Researcher: The target is a rhodanese-related sulfurtransferase from Cetobacterium, possibly a single domain of it.

Target sequence: MIIEIGKEKALELLNNHQIMVIDARSAEEVEESETLTEDTINLTTEDKNHFDMMVNMLPKDVEYLIYSNNGISSLRLARTLEELGFERIYNLTDGIENFNVEMGS

Starting nanobody: QVQLVESGGGLVQAGGSLRLSCTASGRISNIPMEAWFRQAPGKEREFLATVYTKKGKTYYMDSVKGRFTISRDKGKNTVYLQMDSLKPEDTAVYYCTALQYFKTPKFYWGQGTQVTVSS

Where is the site?

Modeller: It spans a methionine-rich target helix, from His50 to Met57, and a neighbouring surface carrying Met20, Glu38 and Asp39. Numbering is sequential along each chain, not by an antibody scheme. All structures and binding outcomes here are computed, not measured. Each mutant is compared with the template, the best design so far.

Researcher: What do T50Y in CDR2 and T104R in CDR3 do?

Modeller: The mutant underperforms in silico. Both threonines only graze the target, at its Met57 and Glu31 respectively. The larger pair yields no reliable pose, so the cause is unclear.

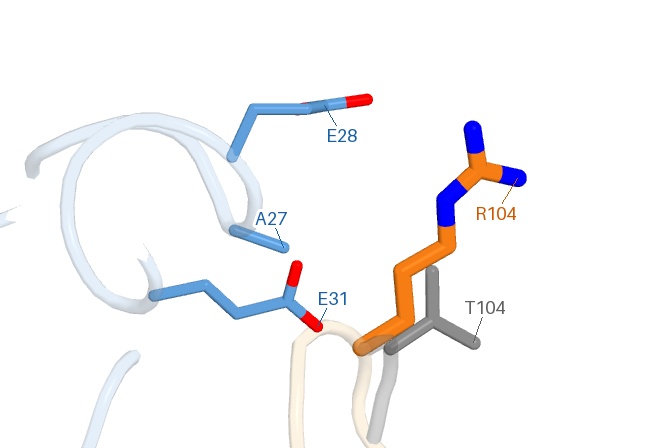
T104R near target Ala27 and Glu31, overlaid on the earlier pose, with the old side chain gray, the new orange and the target blue. In every panel, a dashed line is a polar contact in that particular model; a bond that most other predictions lack is treated as absent in the text.

Researcher: And Y52F, in CDR2?

Modeller: The modelled interface improves, making this the template. Phe52 keeps the tyrosine's contact with target Met20 and adds Ile41, while binder Lys57 also reaches Met20. Shedding the hydroxyl probably suits these greasy neighbours.

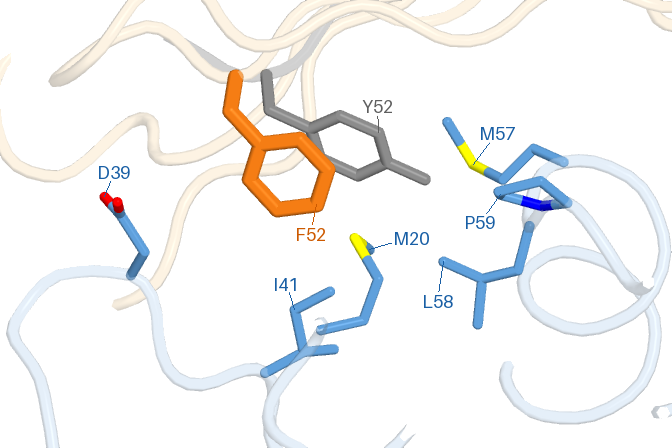
Y52F with target Met20, Ile41 and Pro59.

Researcher: What about F52W with K103H in CDR3?

Modeller: That pair is expected to reduce affinity. Trp52 retains target Met20 but trades Ile41 for Leu58 and Pro59, and framework Phe37 loses target Met53. Binder position 103 stays peripheral. The bigger ring may reseat the binder, though it isn't tested alone.

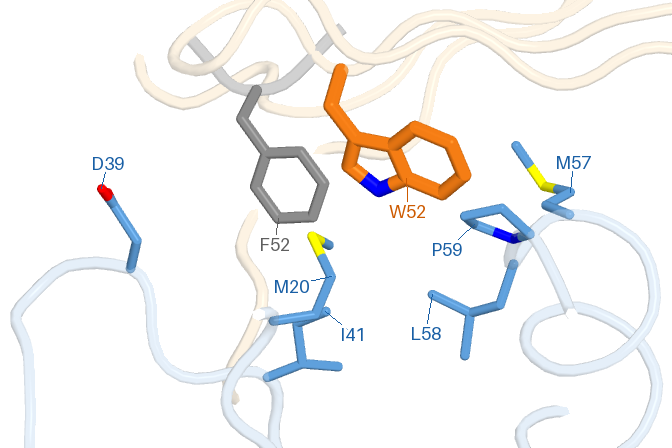
F52W with target Met20, Leu58 and Pro59.

Researcher: A35S in CDR1 with Y59Q in CDR2?

Modeller: The mutant is less likely to bind, by the model. Ala35 brushes target Met57 and Tyr59 rests on target Pro59. No dependable pose emerges with the polar replacements; either might weaken nonpolar packing.

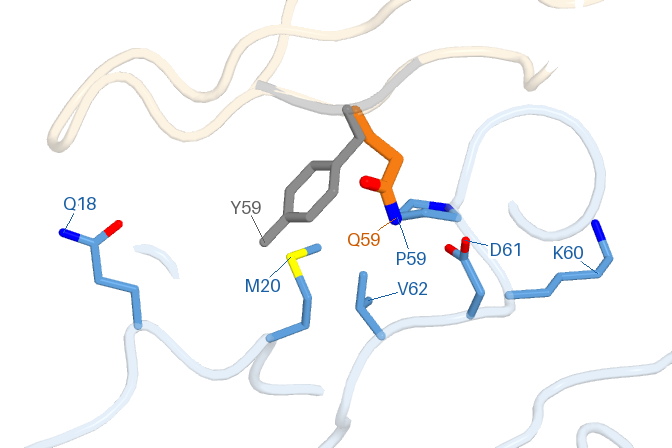
Y59Q near target Pro59, overlaid on the earlier pose.

Researcher: A35Y with F52Y?

Modeller: The modelled interface deteriorates sharply, leaving no trustworthy pose. Tyr52 merely restores the starting residue, which points to Tyr35, perhaps too bulky for alanine's place beside target Met57.

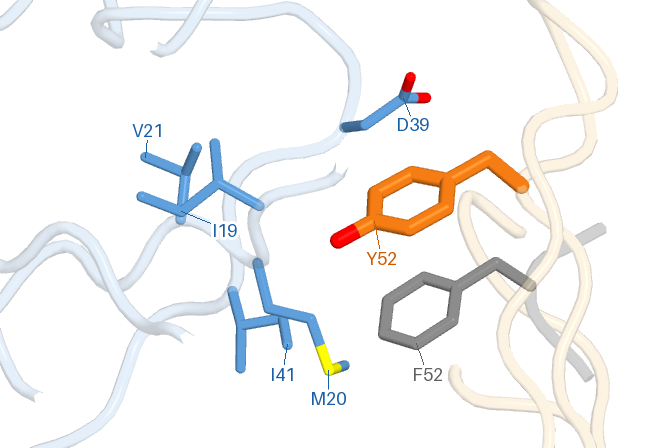
F52Y near target Met20 and Ile41.

Researcher: How does F107L in CDR3 fare?

Modeller: It underperforms in silico. Phe107 lies across target His50, Met53, Met54 and Met57. Leucine gives no convincing pose, so I can't say which contacts suffer.

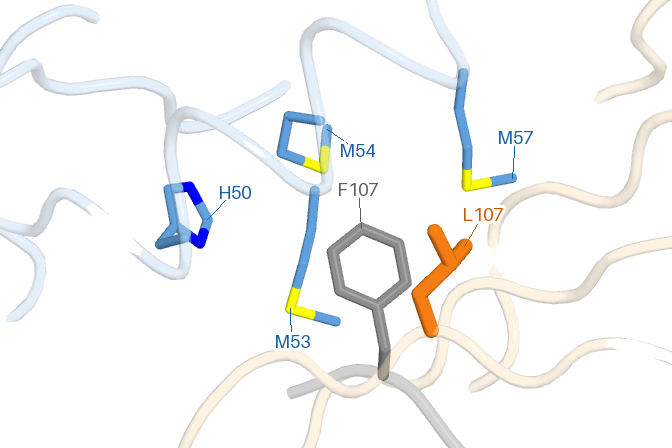
F107L with target His50, Met53, Met54 and Met57.

Researcher: And F107V?

Modeller: Predicted affinity is about unchanged, and the template stays. Valine loses target His50 but keeps the three methionines in a shifted pose. Smaller size alone therefore can't explain the leucine result.

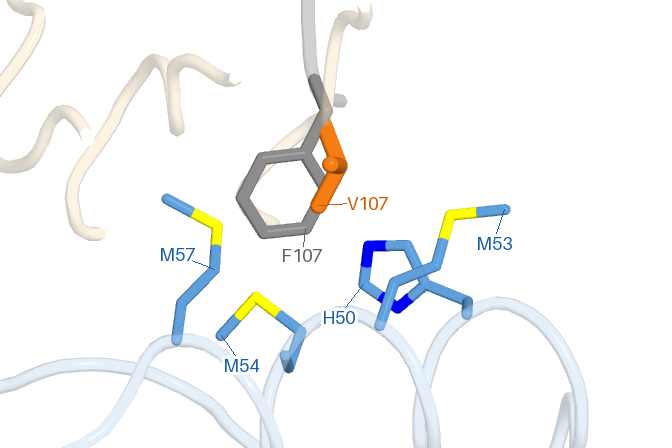
F107V with target His50, Met53, Met54 and Met57.

Researcher: F52N together with Y59A?

Modeller: This mutant is far less likely to bind, by the model, and has no credible pose. It removes the rings covering target Met20, Ile41 and Pro59, plausibly sacrificing too much hydrophobic contact.

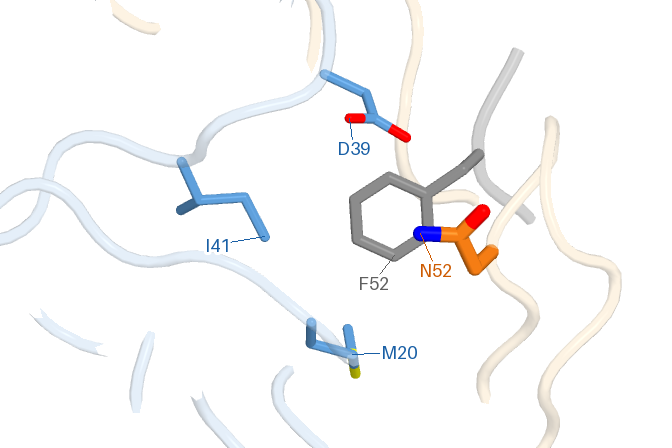
F52N near target Met20, Asp39 and Ile41.

Researcher: F52L with T104M?

Modeller: It performs about equally in silico and isn't kept. Leu52 leaves target Met20 and Ile41 for Asp39, while Met104 meets target Asp47 instead of skimming Ala27. Gains and losses may cancel.

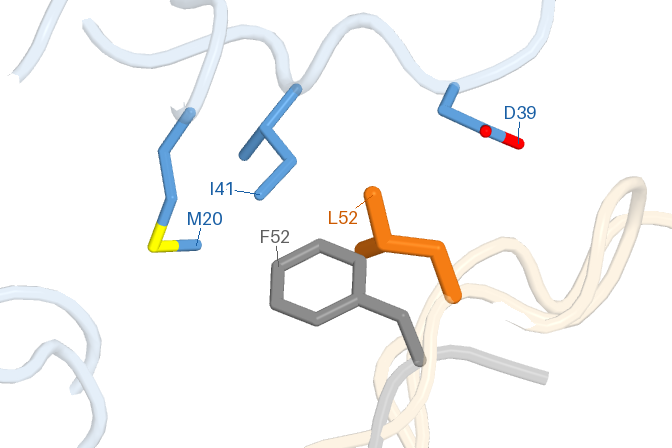
F52L near target Met20, Asp39 and Ile41.

Researcher: What about K54R in CDR2 with P105N in CDR3?

Modeller: Together they are expected to enhance affinity, and both enter the template. Lys54's salt bridge to target Glu38 gives way to one from Arg54 to Asp39, plus hydrogen bonds to Asp39 and the Ile19 backbone. Pro105 leans on target His50; Asn105 hydrogen-bonds to the Asn42 backbone and, through its own backbone, to His50, which proline cannot do as a donor. Either substitution could be responsible.

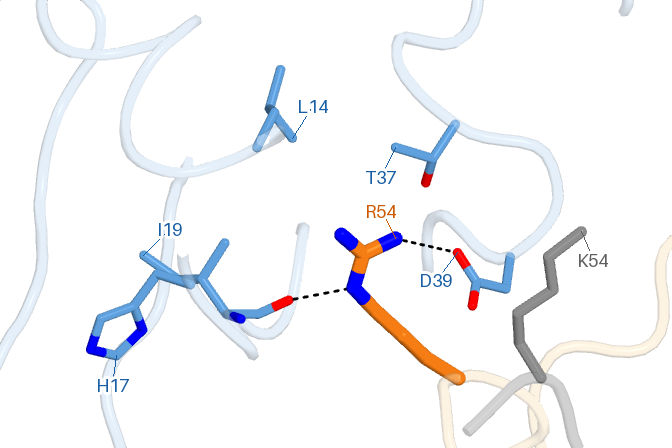
K54R with target Ile19 and Asp39, the old binder overlaid on the new pose.

Researcher: K57L in CDR2 with K103R?

Modeller: The mutant outperforms in silico and becomes the template. Lys57 touches target Gln18 and Met20; Leu57 keeps only Met20, a reasonable nonpolar match. Arg103 finds no stable partner, where lysine grazes target Ala27. These contacts don't clearly explain the gain.

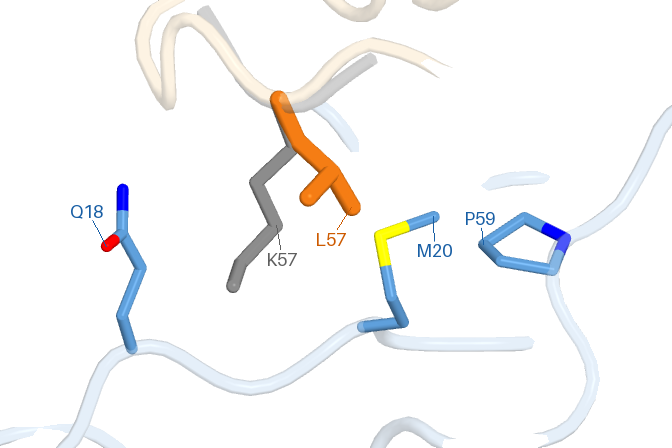
K57L with target Gln18, Met20 and Pro59.

Researcher: Y101F, in CDR3?

Modeller: The modelled interface holds level, so Tyr101 stays. It hydrogen-bonds to target Asp23 and packs against residues including Thr35 and Ile41. Phe101 makes no lasting contact, but binder Phe102 and Arg103 reach target Thr40 and Val30, possibly compensating.

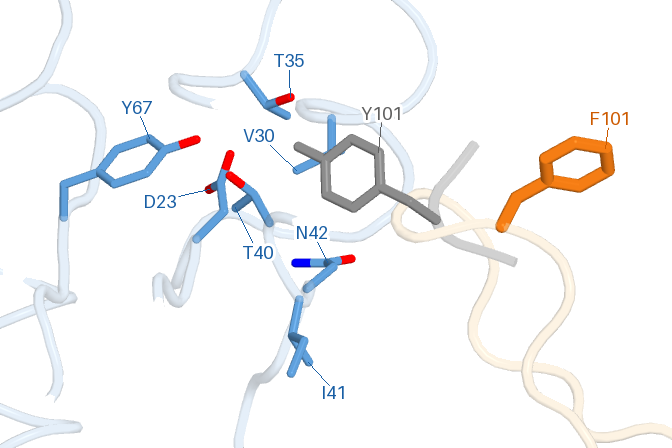
Y101F with target Asp23, Thr35 and Ile41.

Researcher: T53V in CDR2 with F102L in CDR3?

Modeller: Expected affinity barely moves, and neither is kept. Thr53 only skims target Asp39, and Phe102 target Ser33 and Thr35. Their replacements make no consistent contact, so there seems little to lose.

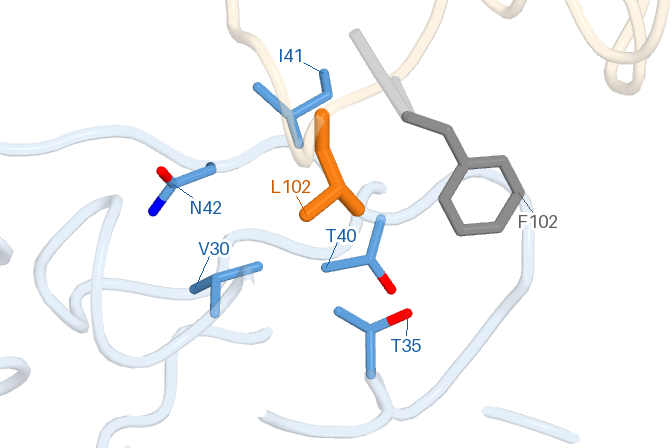
F102L near target Val30 and Thr35, the old binder overlaid on the new pose.

Researcher: What does F107L do on this template?

Modeller: It is about as likely to bind, by the model, and Phe107 stays. Leucine now preserves the contacts with target His50, Met53, Met54 and Met57. Perhaps the intervening substitutions steady the pose; an outcome depends on its background.

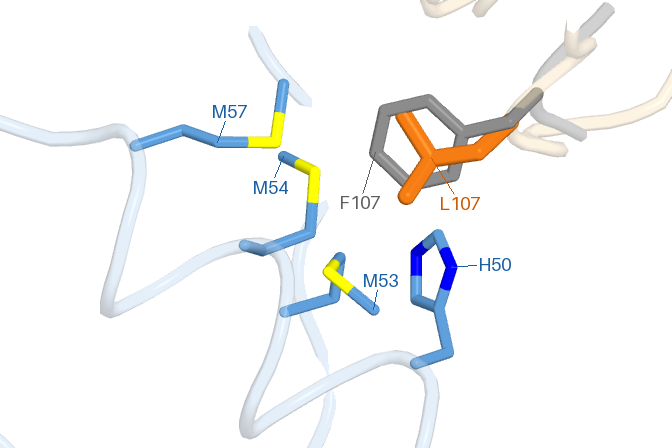
F107L on the current template, with target His50, Met53, Met54 and Met57.

Researcher: P32I, in CDR1?

Modeller: The modelled interface improves, and Ile32 is carried forward. Proline touches target Asp39, Thr40 and Ile41, isoleucine only Asp39. Meanwhile binder Lys55 gains target Met20, and Tyr101 moves its hydrogen bond from target Asp23 to Thr35. The benefit may come from loop rearrangement.

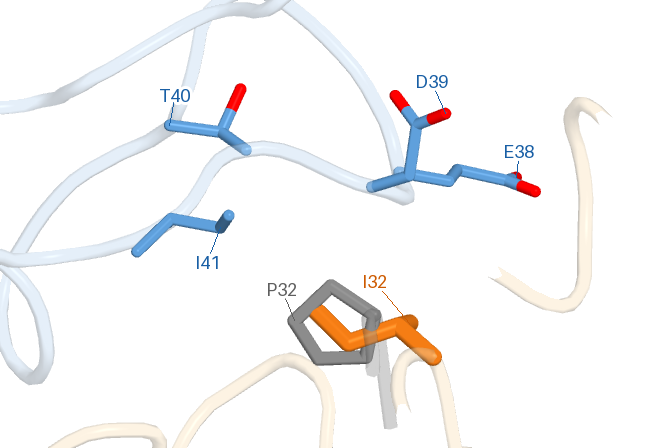
P32I with target Asp39, Thr40 and Ile41.

Researcher: M33F in CDR1 with N105T?

Modeller: They are expected to reduce affinity. Phe33 covers target Met54 and Met57 as methionine does. Thr105 hardly reaches target His50, which Asn105 packs against, and binder Thr104 loses its hydrogen bond to the target's Asn42 backbone. That suggests, without isolating it, a cost from N105T.

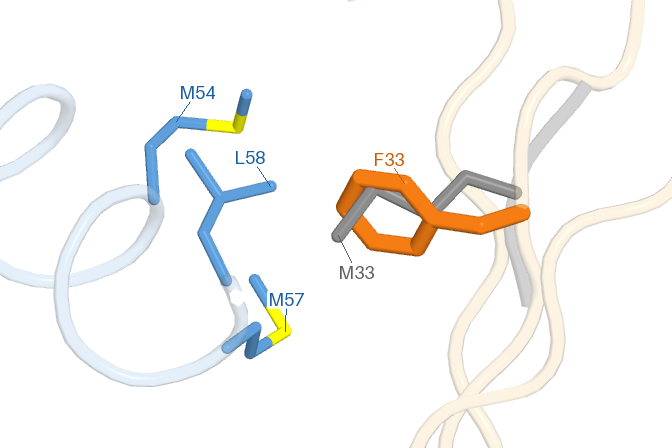
M33F with target Met54, Met57 and Leu58.

Researcher: Q100R, in CDR3?

Modeller: It ties with the template in silico and is dropped. Neither side chain engages the target steadily, so the added charge has no evident partner.

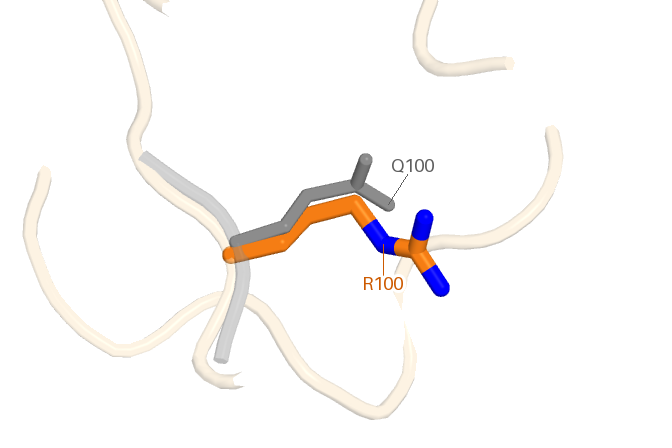
Q100R, with no target residue close enough to draw.

Researcher: M33F with T104P?

Modeller: This mutant is more likely to bind, by the model, and becomes the template. Phe33 again keeps target Met54 and Met57, and binder Ala35 now packs on Met57. Pro104 exchanges threonine's hydrogen bonds to target Asn42 and His50 for packing on Ala27 and Glu31. Proline may also stiffen the loop, but neither substitution is tested alone.

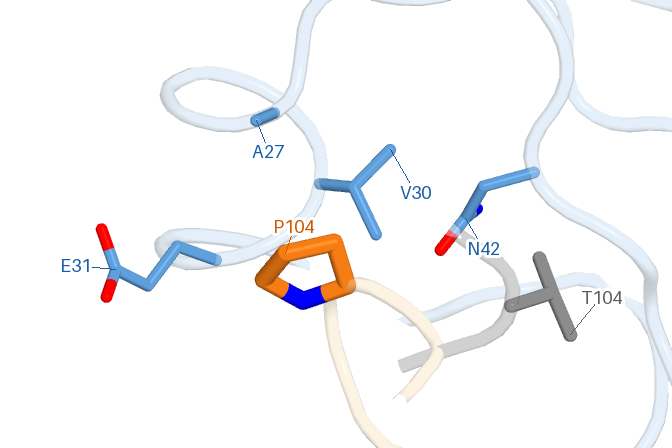
T104P with target Ala27, Glu31 and Asn42, the old binder overlaid on the new pose.

Researcher: And F33Y?

Modeller: The modelled interface deteriorates. Tyr33 keeps target Met54 and Met57 and adds Ile41, but binder Ala35 loses Met57 and Asn105 loses Ile41. The hydroxyl probably fits poorly in this nonpolar spot.

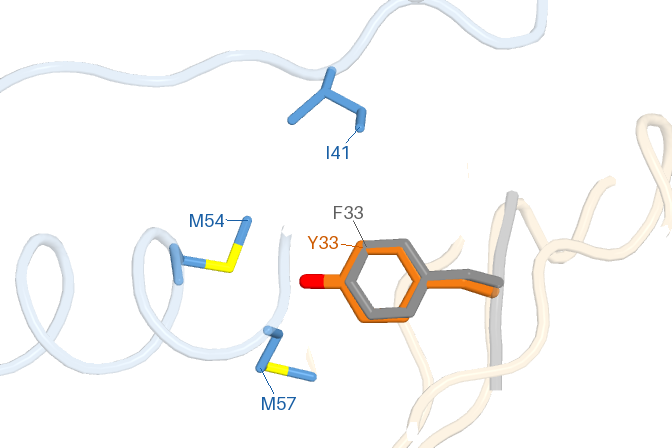
F33Y with target Ile41, Met54 and Met57.

Researcher: Which design is best overall?

Modeller: The one carrying P32I, M33F, Y52F, K54R, K57L, K103R, T104P and P105N. It far outperforms the start in silico, with a confidently predicted interface.

Final sequence: QVQLVESGGGLVQAGGSLRLSCTASGRISNIIFEAWFRQAPGKEREFLATVFTRKGLTYYMDSVKGRFTISRDKGKNTVYLQMDSLKPEDTAVYYCTALQYFRPNKFYWGQGTQVTVSS

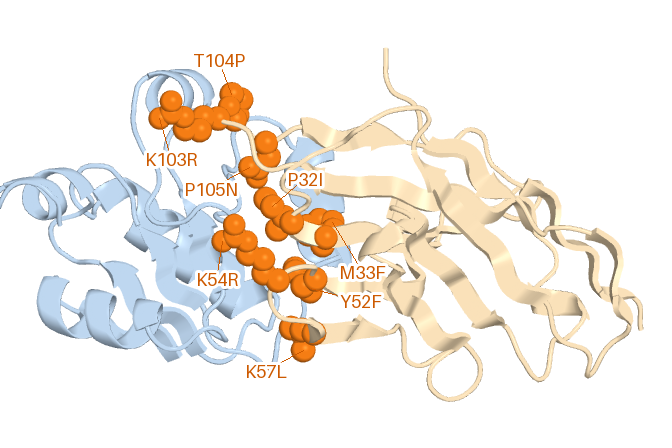
The final complex, with the target pale blue, the binder pale orange and side chains differing from the start as orange spheres.

Researcher: What does this target want from a binder?

Modeller: The predictions favor hydrophobic cover for the target's Met53, Met54 and Met57, supplied by binder Phe33, Leu99 and Phe107 and framework Phe37, Phe47 and Trp109. Binder Phe52, Leu57 and Tyr59 cover a second patch around target Met20 and Pro59.

Around these, they favor polar partners: binder Arg54 and Lys55 beside target Asp39, Asn105 hydrogen-bonding to target Thr40 and Asn42, and Tyr101 and Arg103 near target Thr35 and Ser33. Binder Pro104 rests against target Ala27 and Glu31.

They disfavor tyrosine in place of phenylalanine at binder positions 33 and 52, and bulk at 35. Replacing Tyr59 or Asn105 also looks risky, though that evidence comes only from paired substitutions.